# Side-chain swaps in a nanobody against a PqqD family protein

The target was a bacterial PqqD family protein: MDEKYFSRKACWHTMEGQLVVHDSFSEHAPRMITMEPWYAVVFMSADGEHTVGDFVIQMAAQYEAGEPAGLREQIHEIMGTLIEEGILRLHEEPEPLPTYFAEEYFEQDAEIRNQQMQADGLID

The starting nanobody, numbered sequentially along its chain, was: EVQLVESGGGLVQPGGSLTLSCAASGFTFSDSIMAWYRQAPGKKRELVAGIDKGGGTVYMDSVKGRFTISRDNAKNSVYLQMNSLRAEDTAVYYCARPSKIGPNLDSPDHWGQGTLVTVSS

The predicted pose of the binder on its target:
């Protein structure tokens, strides 16, 4: 998985500093989702322009004593959970997020968002 | 066991008002974000409004200024005041609490049975 890029595939916003995800497209949809802090960091880092390996290196760099034992496996487990929940995906090439997944949901123009989602085949 | 019970739906004319209520039990209500969703016939269930534990609120654009979500932690209840109702507000309204993703994933699908709101002349 380290050679793959990763993207979030749900809309989101914050309420008093807490990430809230609106799952509209997974097999479990519709859901309102909150996350443990590490899961939220991975979800928000999922910009489609970095590999999983790049993210592991970035996170390991936060530790002066070097990468903690099991950090890669922990990150892989978190990503596996988010993929299984249908709100994260892996892909072979870098791919910028569409605006409707990149920006805060309630700051978006609803008509433009819906037109973009329709053009991308997410809604009819 | 988590239970969410909606009430207050009914038939109203355009421009009318309704108050929906949701009685919650089986979890620590005061620590939870709560939300109202709705589902019109033939459409997907959509978020209408949410309220956090500190009383901060969000609304979908089409209801902003017309609908107000509120909570009463002493009664374990969340409310939706709906004013200036329109035909497009016709739907089954559902009370919800969020799913949580983490090491001990919460059960999804904490929905009530729903309460029908019909806006018709």
């Amino acid at each position: 998985m380290d050679e793959k890029y990763f993207s979030r595939k749900a809309c989101w916003h914050t309420m008093e500093g807490q990430l809230v995800v609106h799952d509209s497209f997974s097999e479990h949809a519709p859901r309102m989702i909150t996350m443990e802090p590490w899961y939220a960091v991975v979800f928000m880092s999922a910009d489609g322009e970095h590999t999983v390996g790049d993210f592991v290196i970035q996170m390991a760099a936060q530790y002066e004593a070097g990468e903690p034992a099991g950090l890669r496996e922990q990150i892989h487990e978190i990503m596996g959970t988010l993929i299984e929940e249908g709100i994260l995906r892996l892909h072979e090439e870098p791919e910028p997020l569409p605006t409707y997944f990149a920006e805060e949901y309630f700051e978006q123009d609803a008509e433009i968002r819906n037109q973009q989602m329709q053009a991308d085949g997410l809604i009819d | 066991e988590v239970q969410l019970v909606e009430s207050g739906g009914g038939l109203v004319q355009p421009g009318g008002s309704l108050t929906l209520s949701c009685a919650a039990s089986g979890f620590t209500f005061s620590d939870s974000i709560m939300a109202w969703y709705r589902q019109a016939p033939g459409k997907k269930r959509e978020l209408v409004a949410g309220i956090d534990k500190g009383g901060g609120t969000v609304y979908m654009d089409s209801v902003k200024g017309r609908f107000t979500i509120s909570r009463d932690n002493a009664k374990n209840s969340v409310y939706l005041q709906m004013n200036s109702l329109r035909a497009e507000d016709t739907a089954v309204y559902y009370c919800a609490r969020p799913s949580k993703i983490g090491p001990n994933l919460d059960s999804p699908d904490h929905w009530g049975q729903g309460t029908l709101v019909t806006v018709s002349s």

Every structure and outcome here was a computed prediction, and none was measured in a laboratory.

## 1. Proline 98 to phenylalanine

The variant with proline 98 changed to phenylalanine was predicted to bind far less tightly than the starting design, which remained the running best. Pro98, in the binder's CDR3 loop, had rested against the target's Met32 and Thr34. The variant could not be placed reliably on the target, so any role for the larger ring or the freer backbone was conjecture.

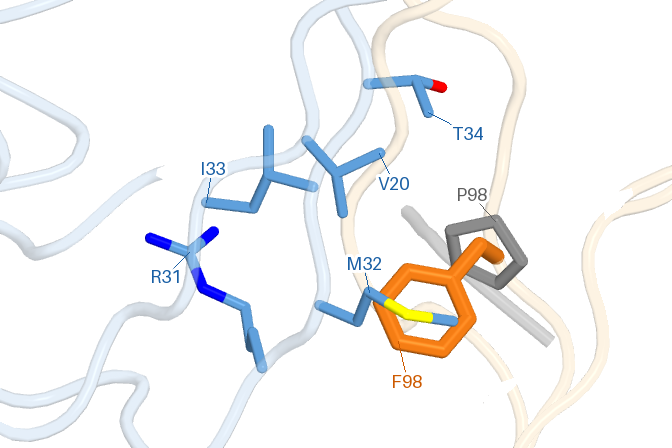
Proline 98 to phenylalanine, laid onto the earlier pose, with the old side chain gray, the new one orange and target residues, including Val20, Met32 and Thr34, blue. Throughout, dashed lines are the polar contacts of just the one model drawn; a bond that most other predictions lack is treated as absent in the text.

## 2. Proline 98 to isoleucine

Introduced into the running best, proline 98 to isoleucine produced a large loss in predicted binding and was dropped. Again no dependable complex emerged. Isoleucine is nonpolar and smaller than phenylalanine, which suggested that the difficulty beside the target's Met32 went beyond an aromatic ring.

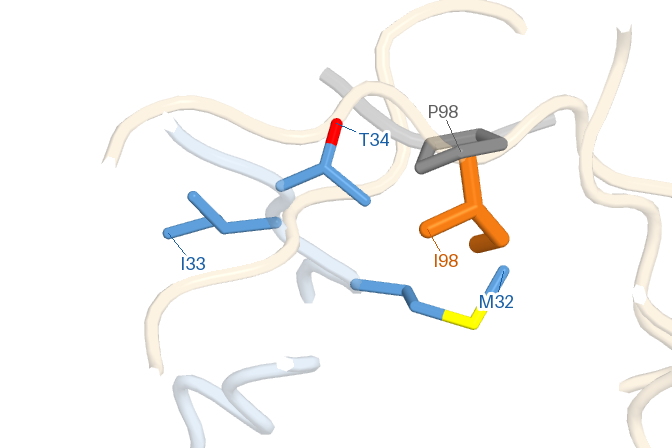
Proline 98 to isoleucine, superimposed on the earlier pose beside target Met32, Ile33 and Thr34.

## 3. Isoleucine 101 to asparagine

For modelled binding, isoleucine 101 to asparagine was highly detrimental, and isoleucine was retained. This CDR3 side chain had nestled among the target's Ile33, Tyr39, Leu82 and Glu85, while its backbone hydrogen-bonded to that of target Thr34 and Glu36. The variant gave no trustworthy structure, but a polar amide would plausibly shed water for little return in such a largely nonpolar site.

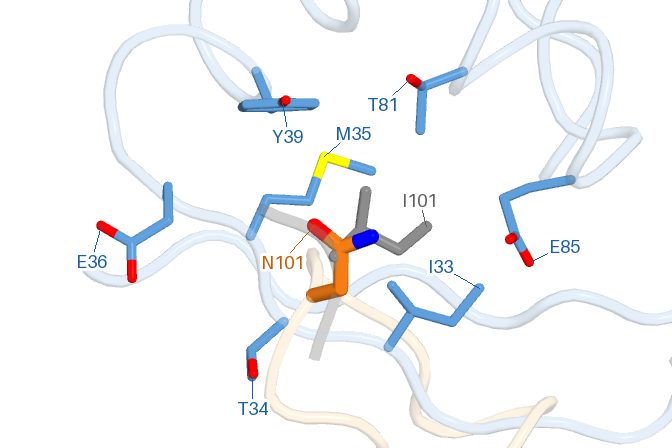
Isoleucine 101 to asparagine, overlaid on the earlier pose near target Ile33, Met35, Tyr39 and Glu85.

## 4. Proline 98 to leucine

Carrying proline 98 to leucine, the binder formed a far weaker predicted interaction than the running best, and the swap was discarded. Its position on the target was too uncertain for contacts to be read. Like phenylalanine and isoleucine, leucine adds bulk and removes the ring that restrains proline's backbone, and either change could have mattered.

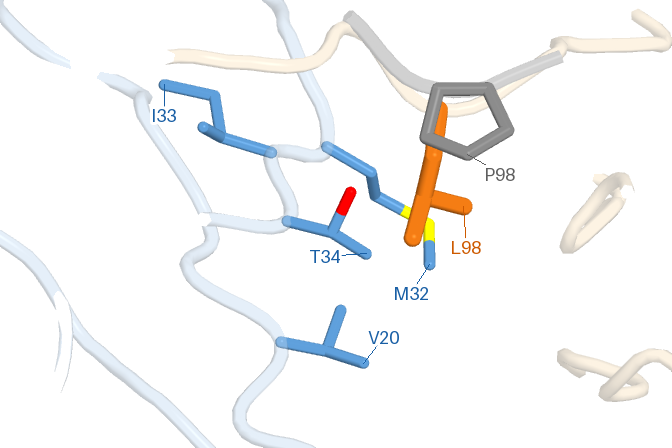
Proline 98 to leucine, shown with target Val20, Met32, Ile33 and Thr34.

## 5. Alanine 35 to isoleucine

Alanine 35 to isoleucine was computed to be unfavorable, leaving the starting design as the running best. Both side chains at this CDR1 position touched the target's Met32. The variant even added contacts, from binder Tyr37 to target Met32 and from binder Pro98 to target Ile33, so the contacts did not explain the loss.

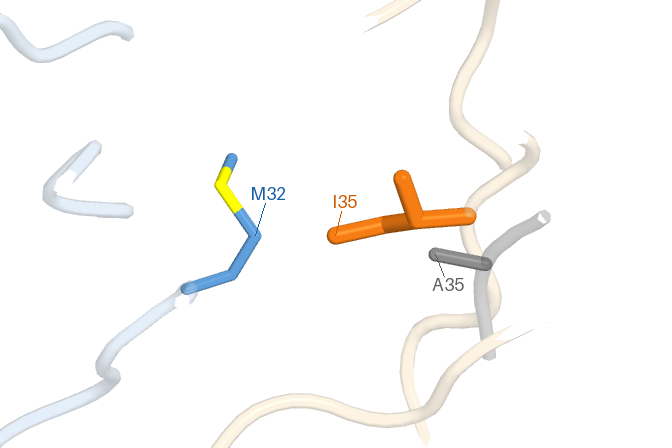
Alanine 35 to isoleucine, next to target Met32.

## 6. Serine 99 to arginine

The serine 99 to arginine variant was predicted to bind far more tightly and became the running best. Ser99, in CDR3, had contributed only backbone hydrogen bonds to the target strand at Met32 and Thr34. Arginine kept these, lay against target Ile33 and formed a salt bridge with Glu85 on a target helix.

Elsewhere, binder Ile101 met target Met35 and binder Trp111 met target Arg31, while binder Lys100 lost its salt bridge to target Glu36. The gains apparently outweighed both that loss and the new arginine's nearness to the positive charge of target Arg31.

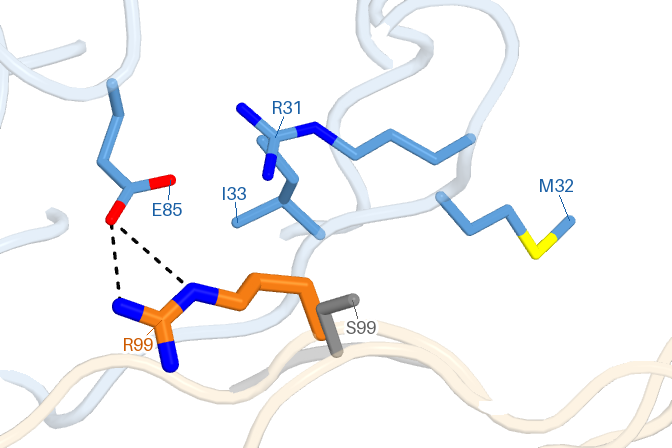
Serine 99 to arginine, among target Arg31, Met32, Ile33 and Glu85.

## 7. Arginine 99 to leucine

In the new running best, arginine 99 to leucine caused a large drop in computed binding, so arginine stayed. Leucine preserved the backbone hydrogen bonds and the contact with target Ile33, but could not pair with target Glu85. The salt bridge from binder Lys100 to target Glu36 returned without making up the difference. This pointed to the Glu85 charge pair as arginine's main contribution.

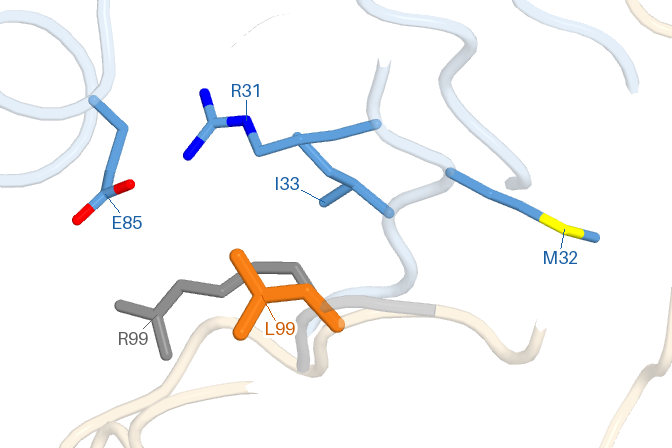
Arginine 99 to leucine, with target Arg31, Met32, Ile33 and Glu85.

## 8. Valine 58 to threonine

Valine 58 to threonine was strongly detrimental to predicted binding and was not kept. In CDR2, both residues sat against the target's His13, Met15 and Phe106. Contacts shifted elsewhere, with binder Ile101 trading target Met35 for Leu82, but offered no clear explanation. Threonine has nearly valine's shape with a hydroxyl in place of a methyl, so the likely cost was polarity on a mostly nonpolar patch.

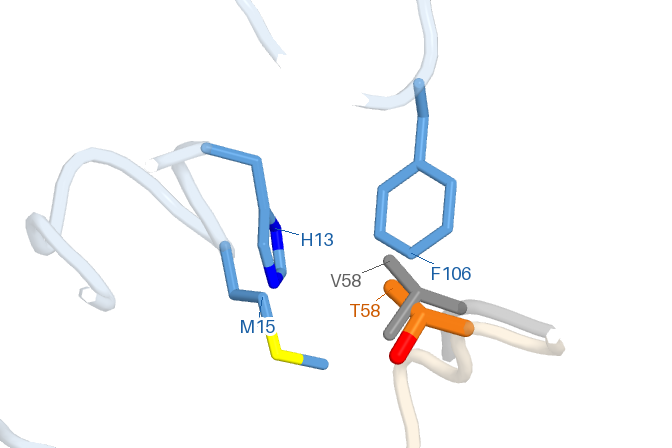
Valine 58 to threonine, facing target His13, Met15 and Phe106.

## 9. Proline 98 to leucine, beside Arg99

With proline 98 changed to leucine, now next to Arg99, the binder's modelled interaction was far weaker than that of the running best. Proline, which was retained, had touched target Met32, whereas the variant again found no reliable placement. The neighboring arginine evidently did not make proline dispensable.

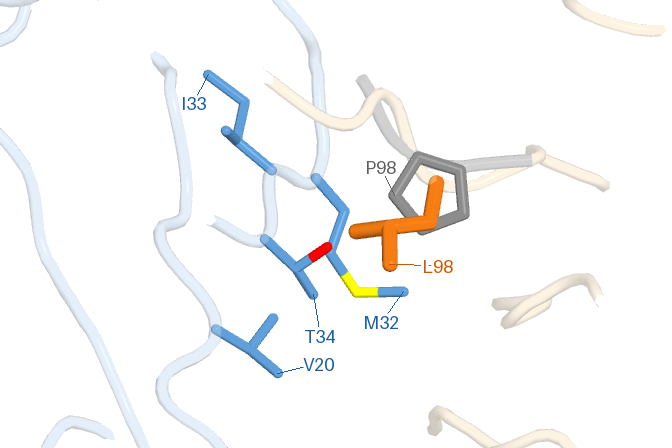
Proline 98 to leucine, near target Val20, Met32, Ile33 and Thr34.

## 10. Arginine 99 to glutamine

Arginine 99 to glutamine was unfavorable in the prediction, and the running best stood. Glutamine kept the backbone pairing and hydrogen-bonded to target Arg31, removing the like-charge encounter, but gave up target Ile33 and Glu85. Among other shifts, binder Tyr37 lost its hydrogen bond to the backbone of target Met32. A neutral amide seemed an incomplete substitute for a long, charged side chain.

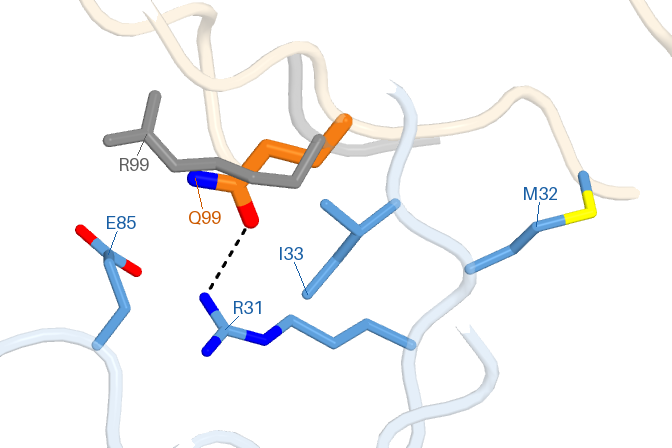
Arginine 99 to glutamine, beside target Arg31, Met32, Ile33 and Glu85.

## 11. Aspartate 52 to serine

The aspartate 52 to serine variant was expected to bind more tightly, and Ser52 joined Arg99 in the running best. Asp52, in CDR2, had touched the target's Met15 and Glu16, bringing two negative charges together. Serine stayed against Met15 and made a hydrogen bond to Glu16. With no other contacts altered, the gain probably came from turning a repulsion into an attraction.

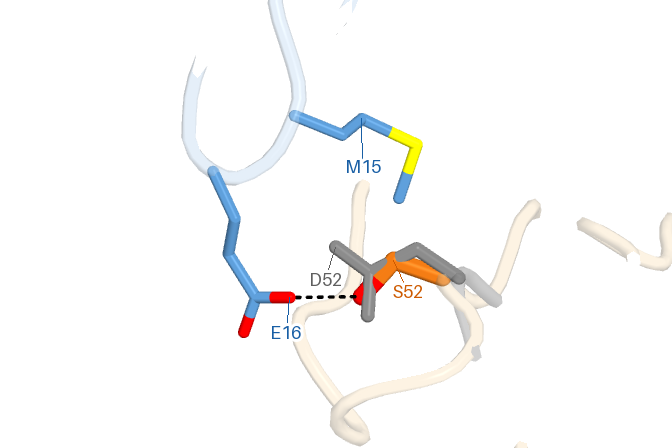
Aspartate 52 to serine, alongside target Met15 and Glu16.

## 12. Isoleucine 101 to phenylalanine

Placed in the running best, isoleucine 101 to phenylalanine brought a large loss in predicted binding and was set aside. The backbone hydrogen bonds survived and the ring reached target Leu82 and Ile87, but both this residue and binder Pro103 lost touch with target Tyr39. Taken with the asparagine result, this suggested that the site required a particular shape as well as nonpolar character.

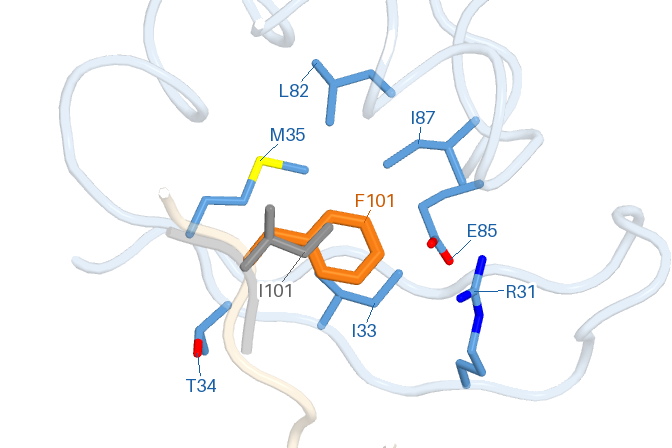
Isoleucine 101 to phenylalanine, amid target Ile33, Met35, Leu82, Glu85 and Ile87.

## 13. Lysine 100 to isoleucine

For computed binding, lysine 100 to isoleucine was beneficial, and it was carried forward with Ser52 and Arg99. In the running best this CDR3 lysine had only grazed target Thr34, and isoleucine did the same. The difference appeared at binder Asn104, which now leaned on target Glu36 and hydrogen-bonded to it. The benefit may therefore have been indirect, with the branched residue favoring a slightly different loop shape.

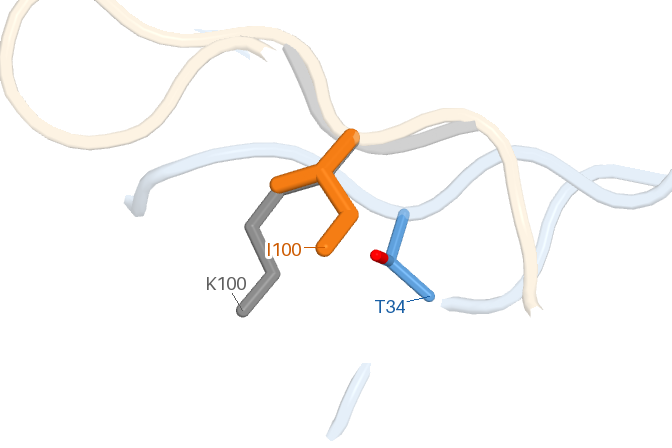
Lysine 100 to isoleucine, near target Thr34.

## 14. Serine 52 to valine

Bearing serine 52 to valine, the binder made a far weaker predicted interaction, so serine remained. Valine touched target Met15 and Glu16 but had no hydroxyl to offer the glutamate, and binder Asn104 also lost its contacts with target Glu36. Both valine and aspartate fell short of serine, consistent with a preference for a small hydrogen-bond donor.

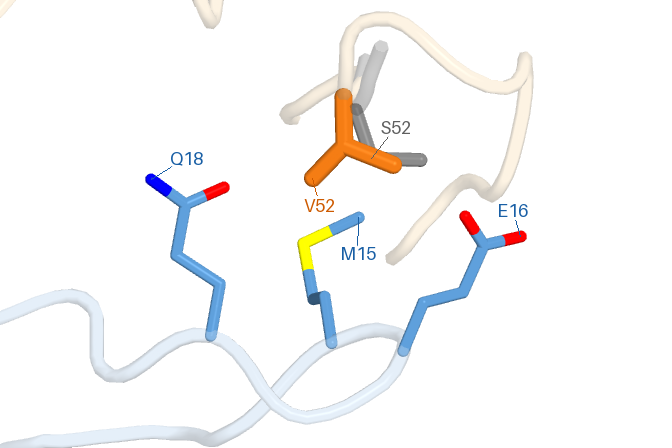
Serine 52 to valine, with target Met15, Glu16 and Gln18.

## 15. Proline 98 to tyrosine

Proline 98 to tyrosine was modelled as strongly unfavorable and was not adopted. Proline had lain along target Met32, Ile33 and Thr34, whereas tyrosine kept only Met32 and reached target Val20. Binder Ala35 and Trp111 also parted from target Met32 and Arg31, respectively. As with the other swaps here, a larger, less constrained residue seemed to fit poorly against the strand.

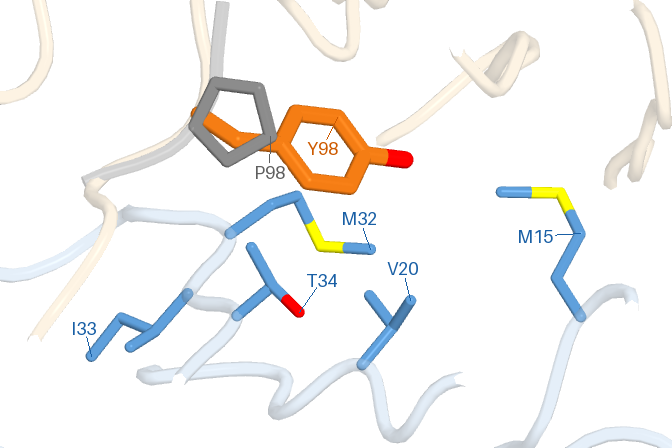
Proline 98 to tyrosine, among target Met15, Val20, Met32, Ile33 and Thr34.

## 16. Arginine 99 to asparagine

The arginine 99 to asparagine variant was predicted to bind far less tightly, leaving the running best unchanged. Asparagine held the backbone pairing and touched target Arg31, but lost target Ile33 and Glu85. Binder Tyr37 also moved its hydrogen bond from the target's Met32 backbone to His22. Like serine, leucine and glutamine, asparagine lacked the charge for a salt bridge, probably their shared weakness.

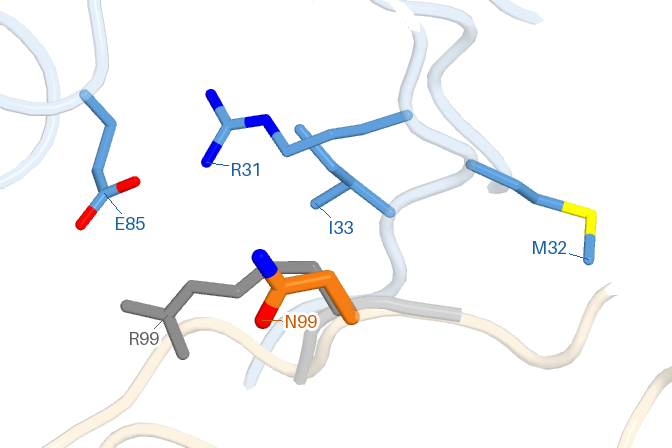
Arginine 99 to asparagine, shown with target Arg31, Met32, Ile33 and Glu85.

## The resulting design and the target's preferences

The best design overall combined serine 99 to arginine, aspartate 52 to serine and lysine 100 to isoleucine. It was predicted to bind far better than the starting design, with a confidently modelled interface.

Its sequence was: EVQLVESGGGLVQPGGSLTLSCAASGFTFSDSIMAWYRQAPGKKRELVAGISKGGGTVYMDSVKGRFTISRDNAKNSVYLQMNSLRAEDTAVYYCARPRIIGPNLDSPDHWGQGTLVTVSS

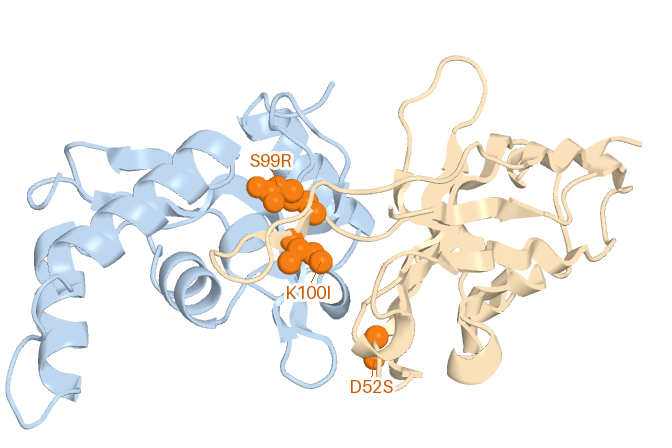
The whole complex, with the target pale blue, the binder pale orange and the changed side chains Ser52, Arg99 and Ile100 as orange spheres.

The predictions favored a CDR3 that paired its backbone with the target's Met32, Thr34 and Glu36. Along that stretch, they preferred a compact proline at binder position 98, an arginine at 99 to reach target Glu85, and an isoleucine at 101 against target Ile33, Met35 and Tyr39. Isoleucine also outperformed lysine at 100, apparently indirectly. Outside CDR3, they favored a small alanine at 35 beside target Met32, a serine at 52 bonded to target Glu16, and a nonpolar valine at 58 against target His13, Met15 and Phe106.

The same predictions argued against larger residues at binder positions 35 and 98, neutral ones at 99, and an acidic or nonpolar one at 52. They also disfavored added polarity at 58 or 101 and a phenylalanine ring at 101. Extra contacts alone did not ensure better predicted binding, which appeared to depend on matching each site's shape, polarity and charge.